The target is the archaeal large ribosomal subunit protein uL6.

Target sequence: MVKIAFFKEELEIPDGVKVTLEGNHQIRVKGPNGNIKKDFSHIRGIKVSVKDKKVIFSTNFPKSGTLALTKTVVSIINNLIIGVQTNYKYVSKIAYSHFPCSIRIDKKNKRLFVENFLGERAPRSSKYPDNVKVELKGDDVYFIGPDKELLGQSAANVKMACKIRKKDPRVFQDGVYLYKKQLGEEVFWEIT

Starting binder sequence: GYSLAEYRRMYENQLGYEARLEDDIAELSGSDDPDDQAQARYLRRILPRVRRFIRELERKINQ

Predicted complex (target, then binder):
Amino acid sequence: MVKIAFFKEELEIPDGVKVTLEGNHQIRVKGPNGNIKKDFSHIRGIKVSVKDKKVIFSTNFPKSGTLALTKTVVSIINNLIIGVQTNYKYVSKIAYSHFPCSIRIDKKNKRLFVENFLGERAPRSSKYPDNVKVELKGDDVYFIGPDKELLGQSAANVKMACKIRKKDPRVFQDGVYLYKKQLGEEVFWEIT
Amino acid sequence: GYSLAEYRRMYENQLGYEARLEDDIAELSGSDDPDDQAQARYLRRILPRVRRFIRELERKINQ
């Protein structure tokens, strides 16, 4: 294994996007379609600076784990820079066989309710964060926002809320399943 | 299959869902929000399927 004395990577900040450093290893990315703050205080040994329309990430004498985490931070910030310009959309499908079900959105409390899931009286529910917008289009559920990690978590939350526990899952396939990911209207991932 | 007790529980639950759908459709149809109108149209497609299933459950129970 080659020991690295210094690692550096840069991200360009496009026009219309601002990246600011807020103490305690917090990075804010603001653009025309989003304003997201990320907290990286759990990652040690990474220096971040903003200069000349660039975000600069550096680390000196990184342990192998620190190097991997640095590259992850770079990737997360890059995705946010893209997402605050043009929001991502993650699309889940409502699937059922016997019990037709529907989703109700409680925007005030940021909760989704899957009504009539497996014919149950009590709805299945999950939360989504403030910076994720949820839209219903037929049996499609759209999770929309600049932070695709939060969109993924929101889709996973409703999927896990609909986990079938008392029945054979090979027979009962009801659920809410992520099947498509978009940047704006451009699809970049879809289950076939 | 399901037991008779299971069919009766399903039936009662579906009657409750039918009533909620009717209430939601009425409320959404009265809204000025285009998204609410679209949801009302979707729920109007769901309601007949629930009603058909309710009648199917009635047949199983009264069997």

All structures and binding effects described here were computed, and none was measured.

## Mutant 1: positions 13 and 42

Changing the binder's Asn13 to Trp and Tyr42 to Leu gave a large predicted loss against the starting design, the first template. Asn13, in helix 1, had hydrogen-bonded to the target's Arg121 and Gly119 backbone, while Tyr42, in helix 2, had rested against the target's Gly138 and Asp139. The mutant could not be placed reliably, so contacts could not explain the loss. Neither edit was kept.

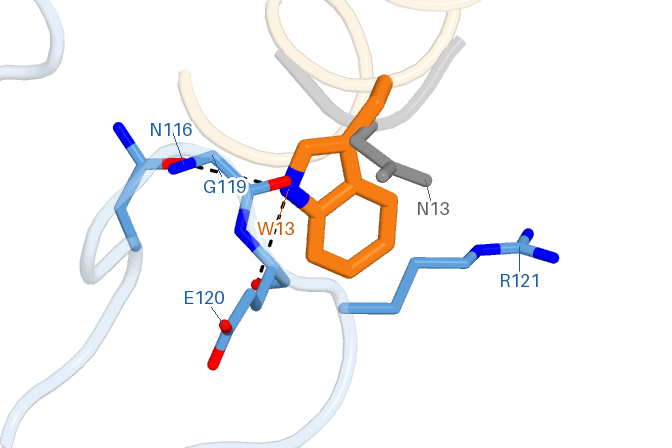
Asn13 to Trp near the target's Gly119 and Arg121, with the old side chain gray, the new one orange and target residues blue. The close-ups each come from a single predicted structure, whose polar contacts are dashed; the description keeps to bonds found in a majority of the models.

## Mutant 2: positions 17 and 49

Tyr17 to Ile, paired with Arg49 to Pro, ranked worse and was dropped. In helix 1, Ile17 still touched the target's Asn116 but lacked the tyrosine's hydrogen bond to Ser102 and contact with Glu115. Pro49 traded a hydrogen bond to the target's Tyr96 for contact with Pro100. Proline has no backbone NH, so it may also have strained helix 2.

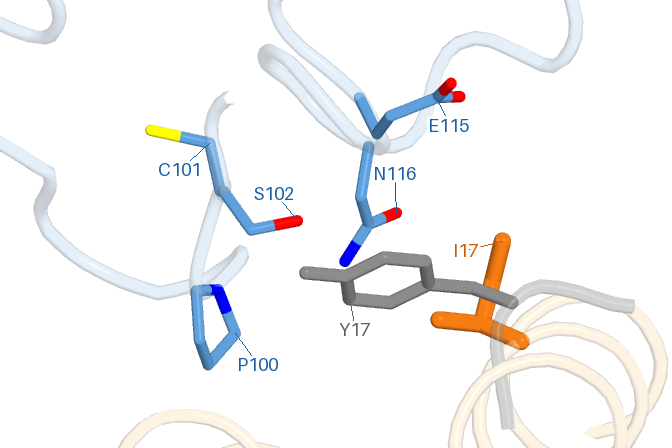
Tyr17 to Ile beside the target's Ser102, Glu115 and Asn116.

## Mutant 3: positions 53 and 60

Phe53 to Leu and Lys60 to Ala, both in helix 2, produced a large predicted gain. Phe53 had leaned on the target's Phe99, and Leu53 reached both Phe99 and His98, perhaps because a smaller hydrophobic group fitted this loop more closely. The binder's Tyr42 also gained contact with the target's Ser102. Position 60 had no lasting target contact either way, though alanine generally favors helices. Both edits entered the template.

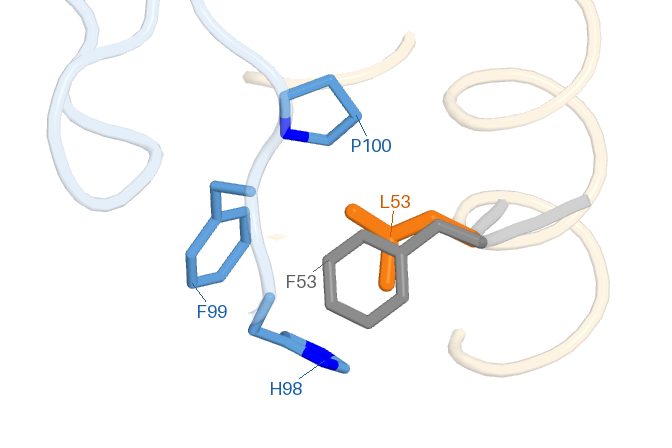
Phe53 to Leu beside the target's His98, Phe99 and Pro100.

## Mutant 4: positions 39 and 42

With Gln39 changed to His and Tyr42 to Arg, the design ranked far worse than the new template. His39, in helix 2, lay against the target's Arg104 without the glutamine's hydrogen bond to the Ile103 backbone. Arg42 touched the target's Leu136 but gave up the Cys101 backbone hydrogen bond and contacts with Ser102, Gly138 and Asp139. Losing these backbone anchors may have loosened helix 2, and the template stayed unchanged.

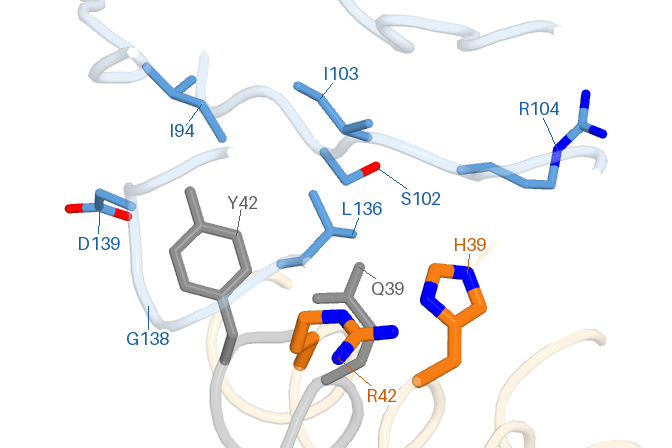
Gln39 to His and Tyr42 to Arg among the target's Ser102, Ile103, Arg104 and Leu136.

## Mutant 5: positions 42 and 45

The predicted effect of Tyr42 to Thr with Arg45 to His was negative. Thr42 only grazed the target's Gly138, apparently too short to cover the surface the ring had occupied. One turn along helix 2, Arg45 had merely brushed Gly138, and His45 made no sustained contact. Both edits were discarded.

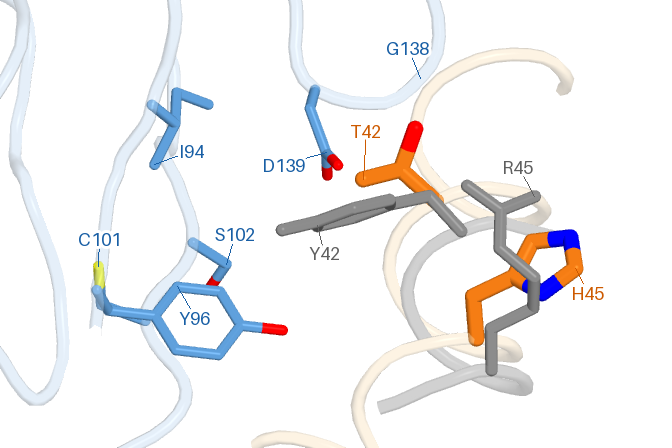
Tyr42 to Thr and Arg45 to His near the target's Cys101, Ser102, Gly138 and Asp139.

## Mutant 6: positions 14 and 45

Gln14 to Met together with Arg45 to Thr was expected to hurt badly and was not retained. In helix 1, Met14 preserved the contact with the target's Phe99 but, lacking an amide, lost the hydrogen bond to Asn116. Thr45 stayed clear of the target, and the binder's Tyr42 let go of the target's Cys101 and Ser102. The missing amide was a plausible cause, though not an isolated one.

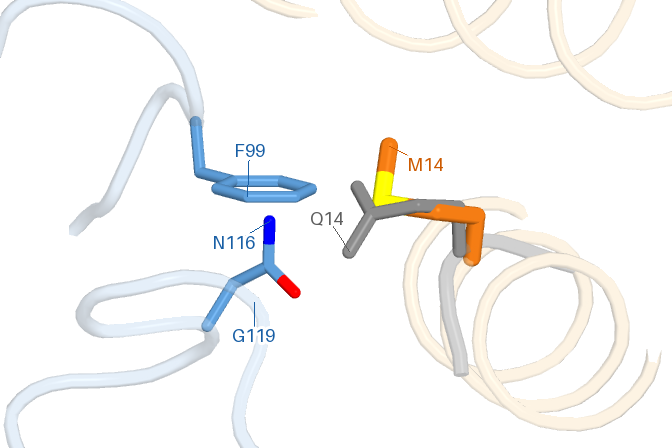
Gln14 to Met beside the target's Phe99, Asn116 and Gly119.

## Mutant 7: positions 10 and 17

Replacing Met10 with His and Tyr17 with Leu was predicted to destabilize the complex greatly. His10, in helix 1, still met the target's Phe99, but offered a more polar partner for that hydrophobic ring. Leu17 behaved like the earlier isoleucine, holding the target's Asn116 while losing Ser102 and Glu115. Either change could have contributed, and neither was carried forward.

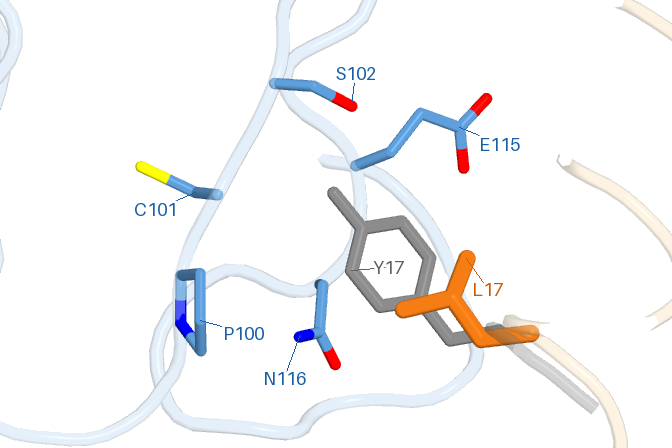
Tyr17 to Leu near the target's Ser102, Glu115 and Asn116.

## Mutant 8: positions 17 and 39

Tyr17 to Asp and Gln39 to Asn ranked far below the template and were set aside. No dependable binding position emerged, so any explanation rested on chemistry. Aspartate would put a negative charge near the target's Glu115, and asparagine might fall short of the target's Ile103 backbone, which Gln39 had reached.

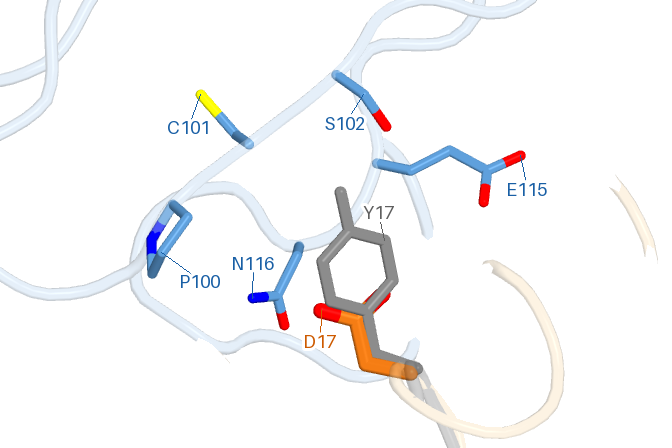
Tyr17 to Asp, overlaid on the template's pose, near the target's Ser102, Glu115 and Asn116.

## Mutant 9: positions 14 and 42

A large predicted loss followed from Gln14 to Phe with Tyr42 to His. Like methionine, Phe14 kept the target's Phe99 and forfeited the Asn116 hydrogen bond, although it also touched Gly119. His42 left the target's Cys101 and Ser102 and hydrogen-bonded to Asp139 and the Gly138 backbone, while the binder's Gln39 lost its backbone bond. The damage could not be assigned to one edit, and the template stood.

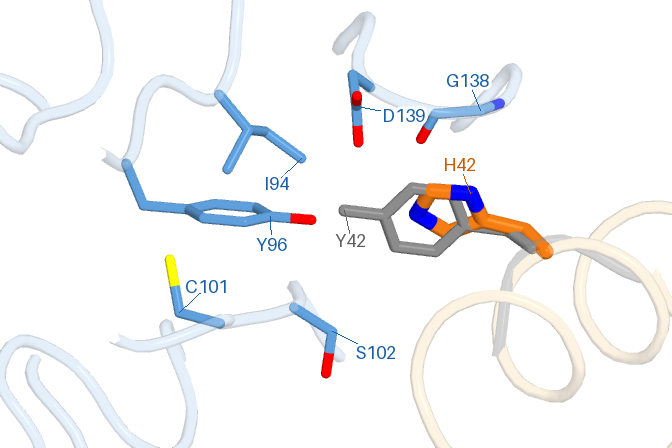
Tyr42 to His among the target's Cys101, Ser102, Gly138 and Asp139.

## Mutant 10: positions 17 and 49

Tyr17 to Phe plus Arg49 to Lys left the ranking essentially unchanged, so the template was retained. Phe17 stayed against the target's Asn116 without the Ser102 hydrogen bonds or Glu115 contact. Lys49 hydrogen-bonded to the target's Tyr96 and touched Pro100. Since Ile17 and Leu17 had lost the same contacts in poorer mutants, the aromatic ring may have mattered more than the hydroxyl, though the partner edits differed.

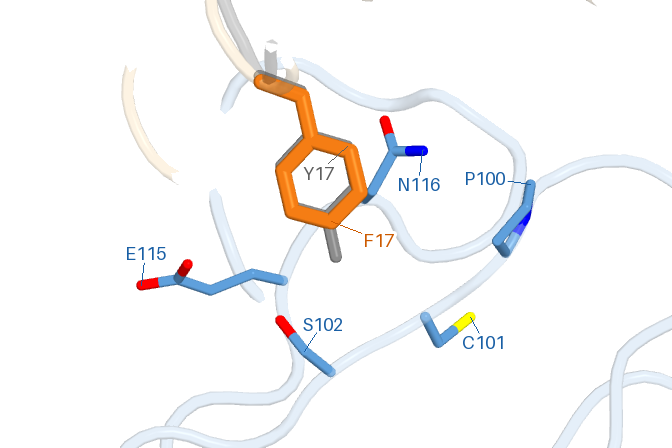
Tyr17 to Phe beside the target's Ser102, Glu115 and Asn116.

## Mutant 11: positions 13 and 45

Asn13 to Gln and Arg45 to His had no clear predicted effect and were not adopted. Gln13 only skimmed the target's Gly119 and Arg121, where asparagine had made hydrogen bonds, and His45 settled against the target's Gly138. Those bonds were either dispensable or offset, perhaps by a new salt bridge from the binder's Asp35 to the target's Lys107. Tolerance of His45 here also made Thr42 the likelier problem in mutant 5.

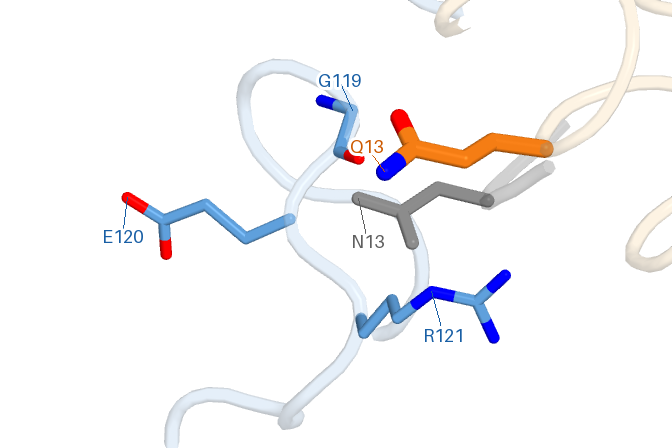
Asn13 to Gln beside the target's Gly119, Glu120 and Arg121.

## Mutant 12: positions 16 and 20

Gly16 to Glu and Arg20 to Lys, both in helix 1, were expected to help. Glycine had made no regular contact, whereas Glu16 formed a salt bridge with the target's Arg121. Lys20 kept the bridge to the target's Glu115, although it sat near the like-charged Arg104. Elsewhere, the binder's Asp24 and Asp35 paired with the target's Arg104 and Lys107, and Gln39 bonded to the target's Ile105 backbone. Better charge matching probably contributed, as may the removal of a flexible glycine from a helix. This mutant became the template.

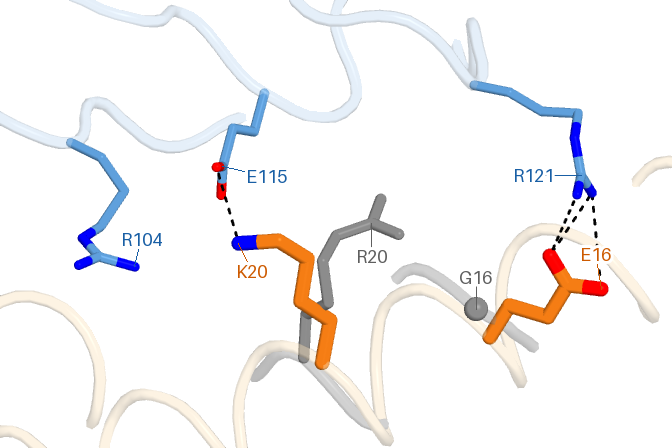
Gly16 to Glu and Arg20 to Lys facing the target's Arg104, Glu115 and Arg121.

## Mutant 13: positions 46 and 50

Changing Ile46 to Met and Val50 to Phe in helix 2 led to a far worse ranking. Ile46 had sat against the target's Ser102, but Met46 made only glancing contact along Pro100 to Ser102. Phe50 met the target's Pro100, as valine had. The binder's Tyr17 and Tyr42 also lost interactions with Ser102, suggesting that longer or bulkier side chains crowded this patch. Both edits were rejected.

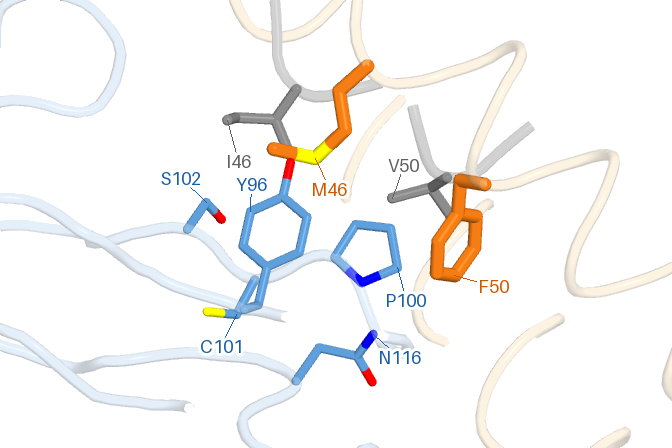
Ile46 to Met and Val50 to Phe near the target's Pro100, Cys101 and Ser102.

## Mutant 14: positions 16 and 33

Glu16 to Asn with Asp33 to Arg came out as a predicted loss and was not kept. Neutral Asn16 could not maintain the salt bridge to the target's Arg121. In the binder's loop, Asp33 had paired with the target's Lys107, and Arg33 set a positive charge beside it instead. The bridges from the binder's Asp24 and Asp35 disappeared too, consistent with these basic target residues preferring acidic partners.

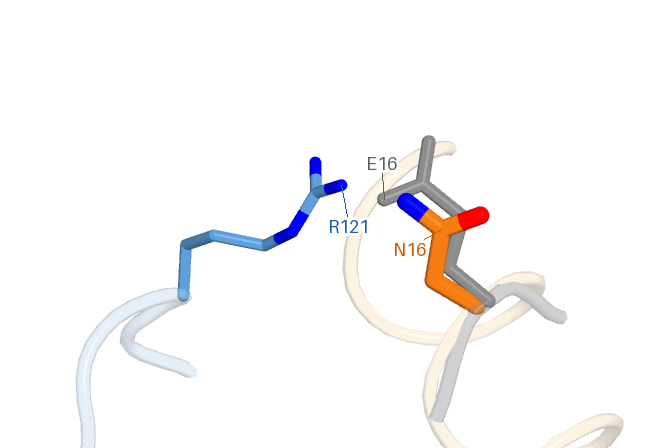
Glu16 to Asn beside the target's Arg121.

## Mutant 15: positions 21 and 28

Leu21 to Lys and Leu28 to Phe, both in helix 1, were predicted to destabilize the complex. The leucines had lightly touched the target's Ser102 and Arg104, respectively. Lys21 formed a salt bridge with the target's Glu115, but the binder's Lys20 lost its own, so the pairing merely moved. Phe28 found no stable contact. The leucines may also have supported the binder's fold, and both remained in the template.

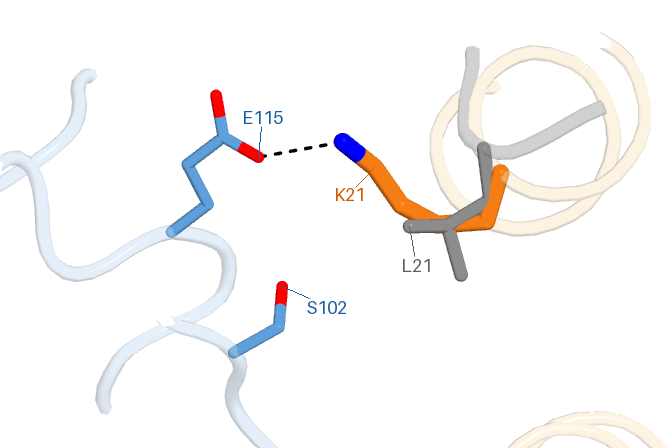
Leu21 to Lys near the target's Ser102 and Glu115.

## Mutant 16: positions 42 and 46

Tyr42 to His combined with Ile46 to Thr ranked better, and both edits were kept. His42 preserved the contacts that tyrosine made in this template, lying against the target's Ser102, Ile103 and Leu136 and hydrogen-bonding to the Ile103 backbone. Thr46 stayed on Ser102. The binder's Arg45 now reached the target's Gly138 and formed a salt bridge with Asp139, possibly because its smaller neighbors left room. His42 had also appeared in the much poorer mutant 9, so its value may depend on its surroundings.

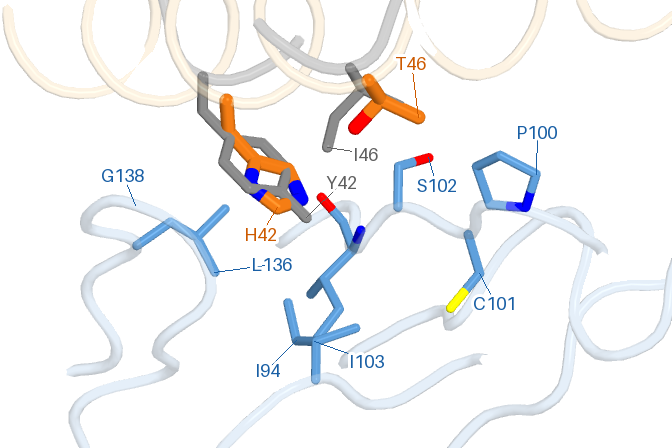
Tyr42 to His and Ile46 to Thr among the target's Ser102, Ile103, Leu136 and Gly138.

## What the target wants

Mutant 16 was the best design overall and ranked far better than the start, with a confidently predicted interface. It carried Gly16 to Glu, Arg20 to Lys, Tyr42 to His, Ile46 to Thr, Phe53 to Leu and Lys60 to Ala.

Final binder sequence: GYSLAEYRRMYENQLEYEAKLEDDIAELSGSDDPDDQAQARHLRRTLPRVRRLIRELERAINQ

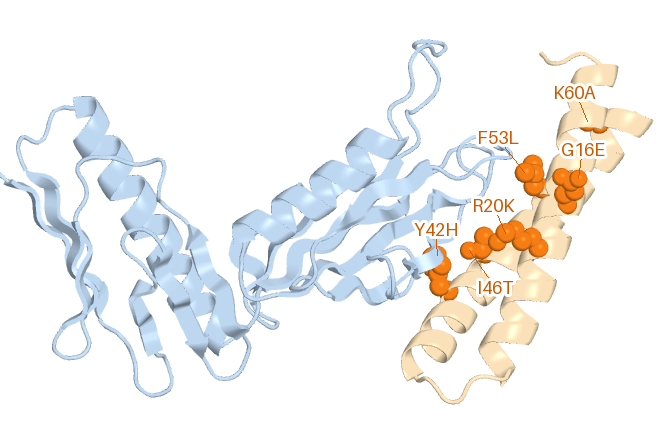
The final complex, with the target pale blue, the binder pale orange and side chains that differ from the start as orange spheres.

Because edits came in pairs, preferences at single positions remain inferences. Around the target's His98, Phe99 and Pro100, the predictions favored moderately sized hydrophobic side chains, supplied by the binder's Met10, Val50 and Leu53. Near the target's Asn116, they favored the amide of Gln14 and an aromatic ring at binder position 17. Along the target's strand from Ser102 to Ile105, they favored backbone hydrogen bonds from Gln39 and from a polar ring at position 42, with a compact residue such as threonine at 46.

Around these contacts, the predictions favored complementary charges. The binder's Glu16, Asp24 and Asp35 met the target's Arg121, Arg104 and Lys107, while its Lys20 met Glu115 and its Arg45 and Arg49 met Asp139. The binder changes to avoid, judging by the predictions, were added length or bulk at 46 and 50, hydrophobic replacements for Gln14, non-aromatic residues at 17 or 42, and a positive charge facing the target's Lys107.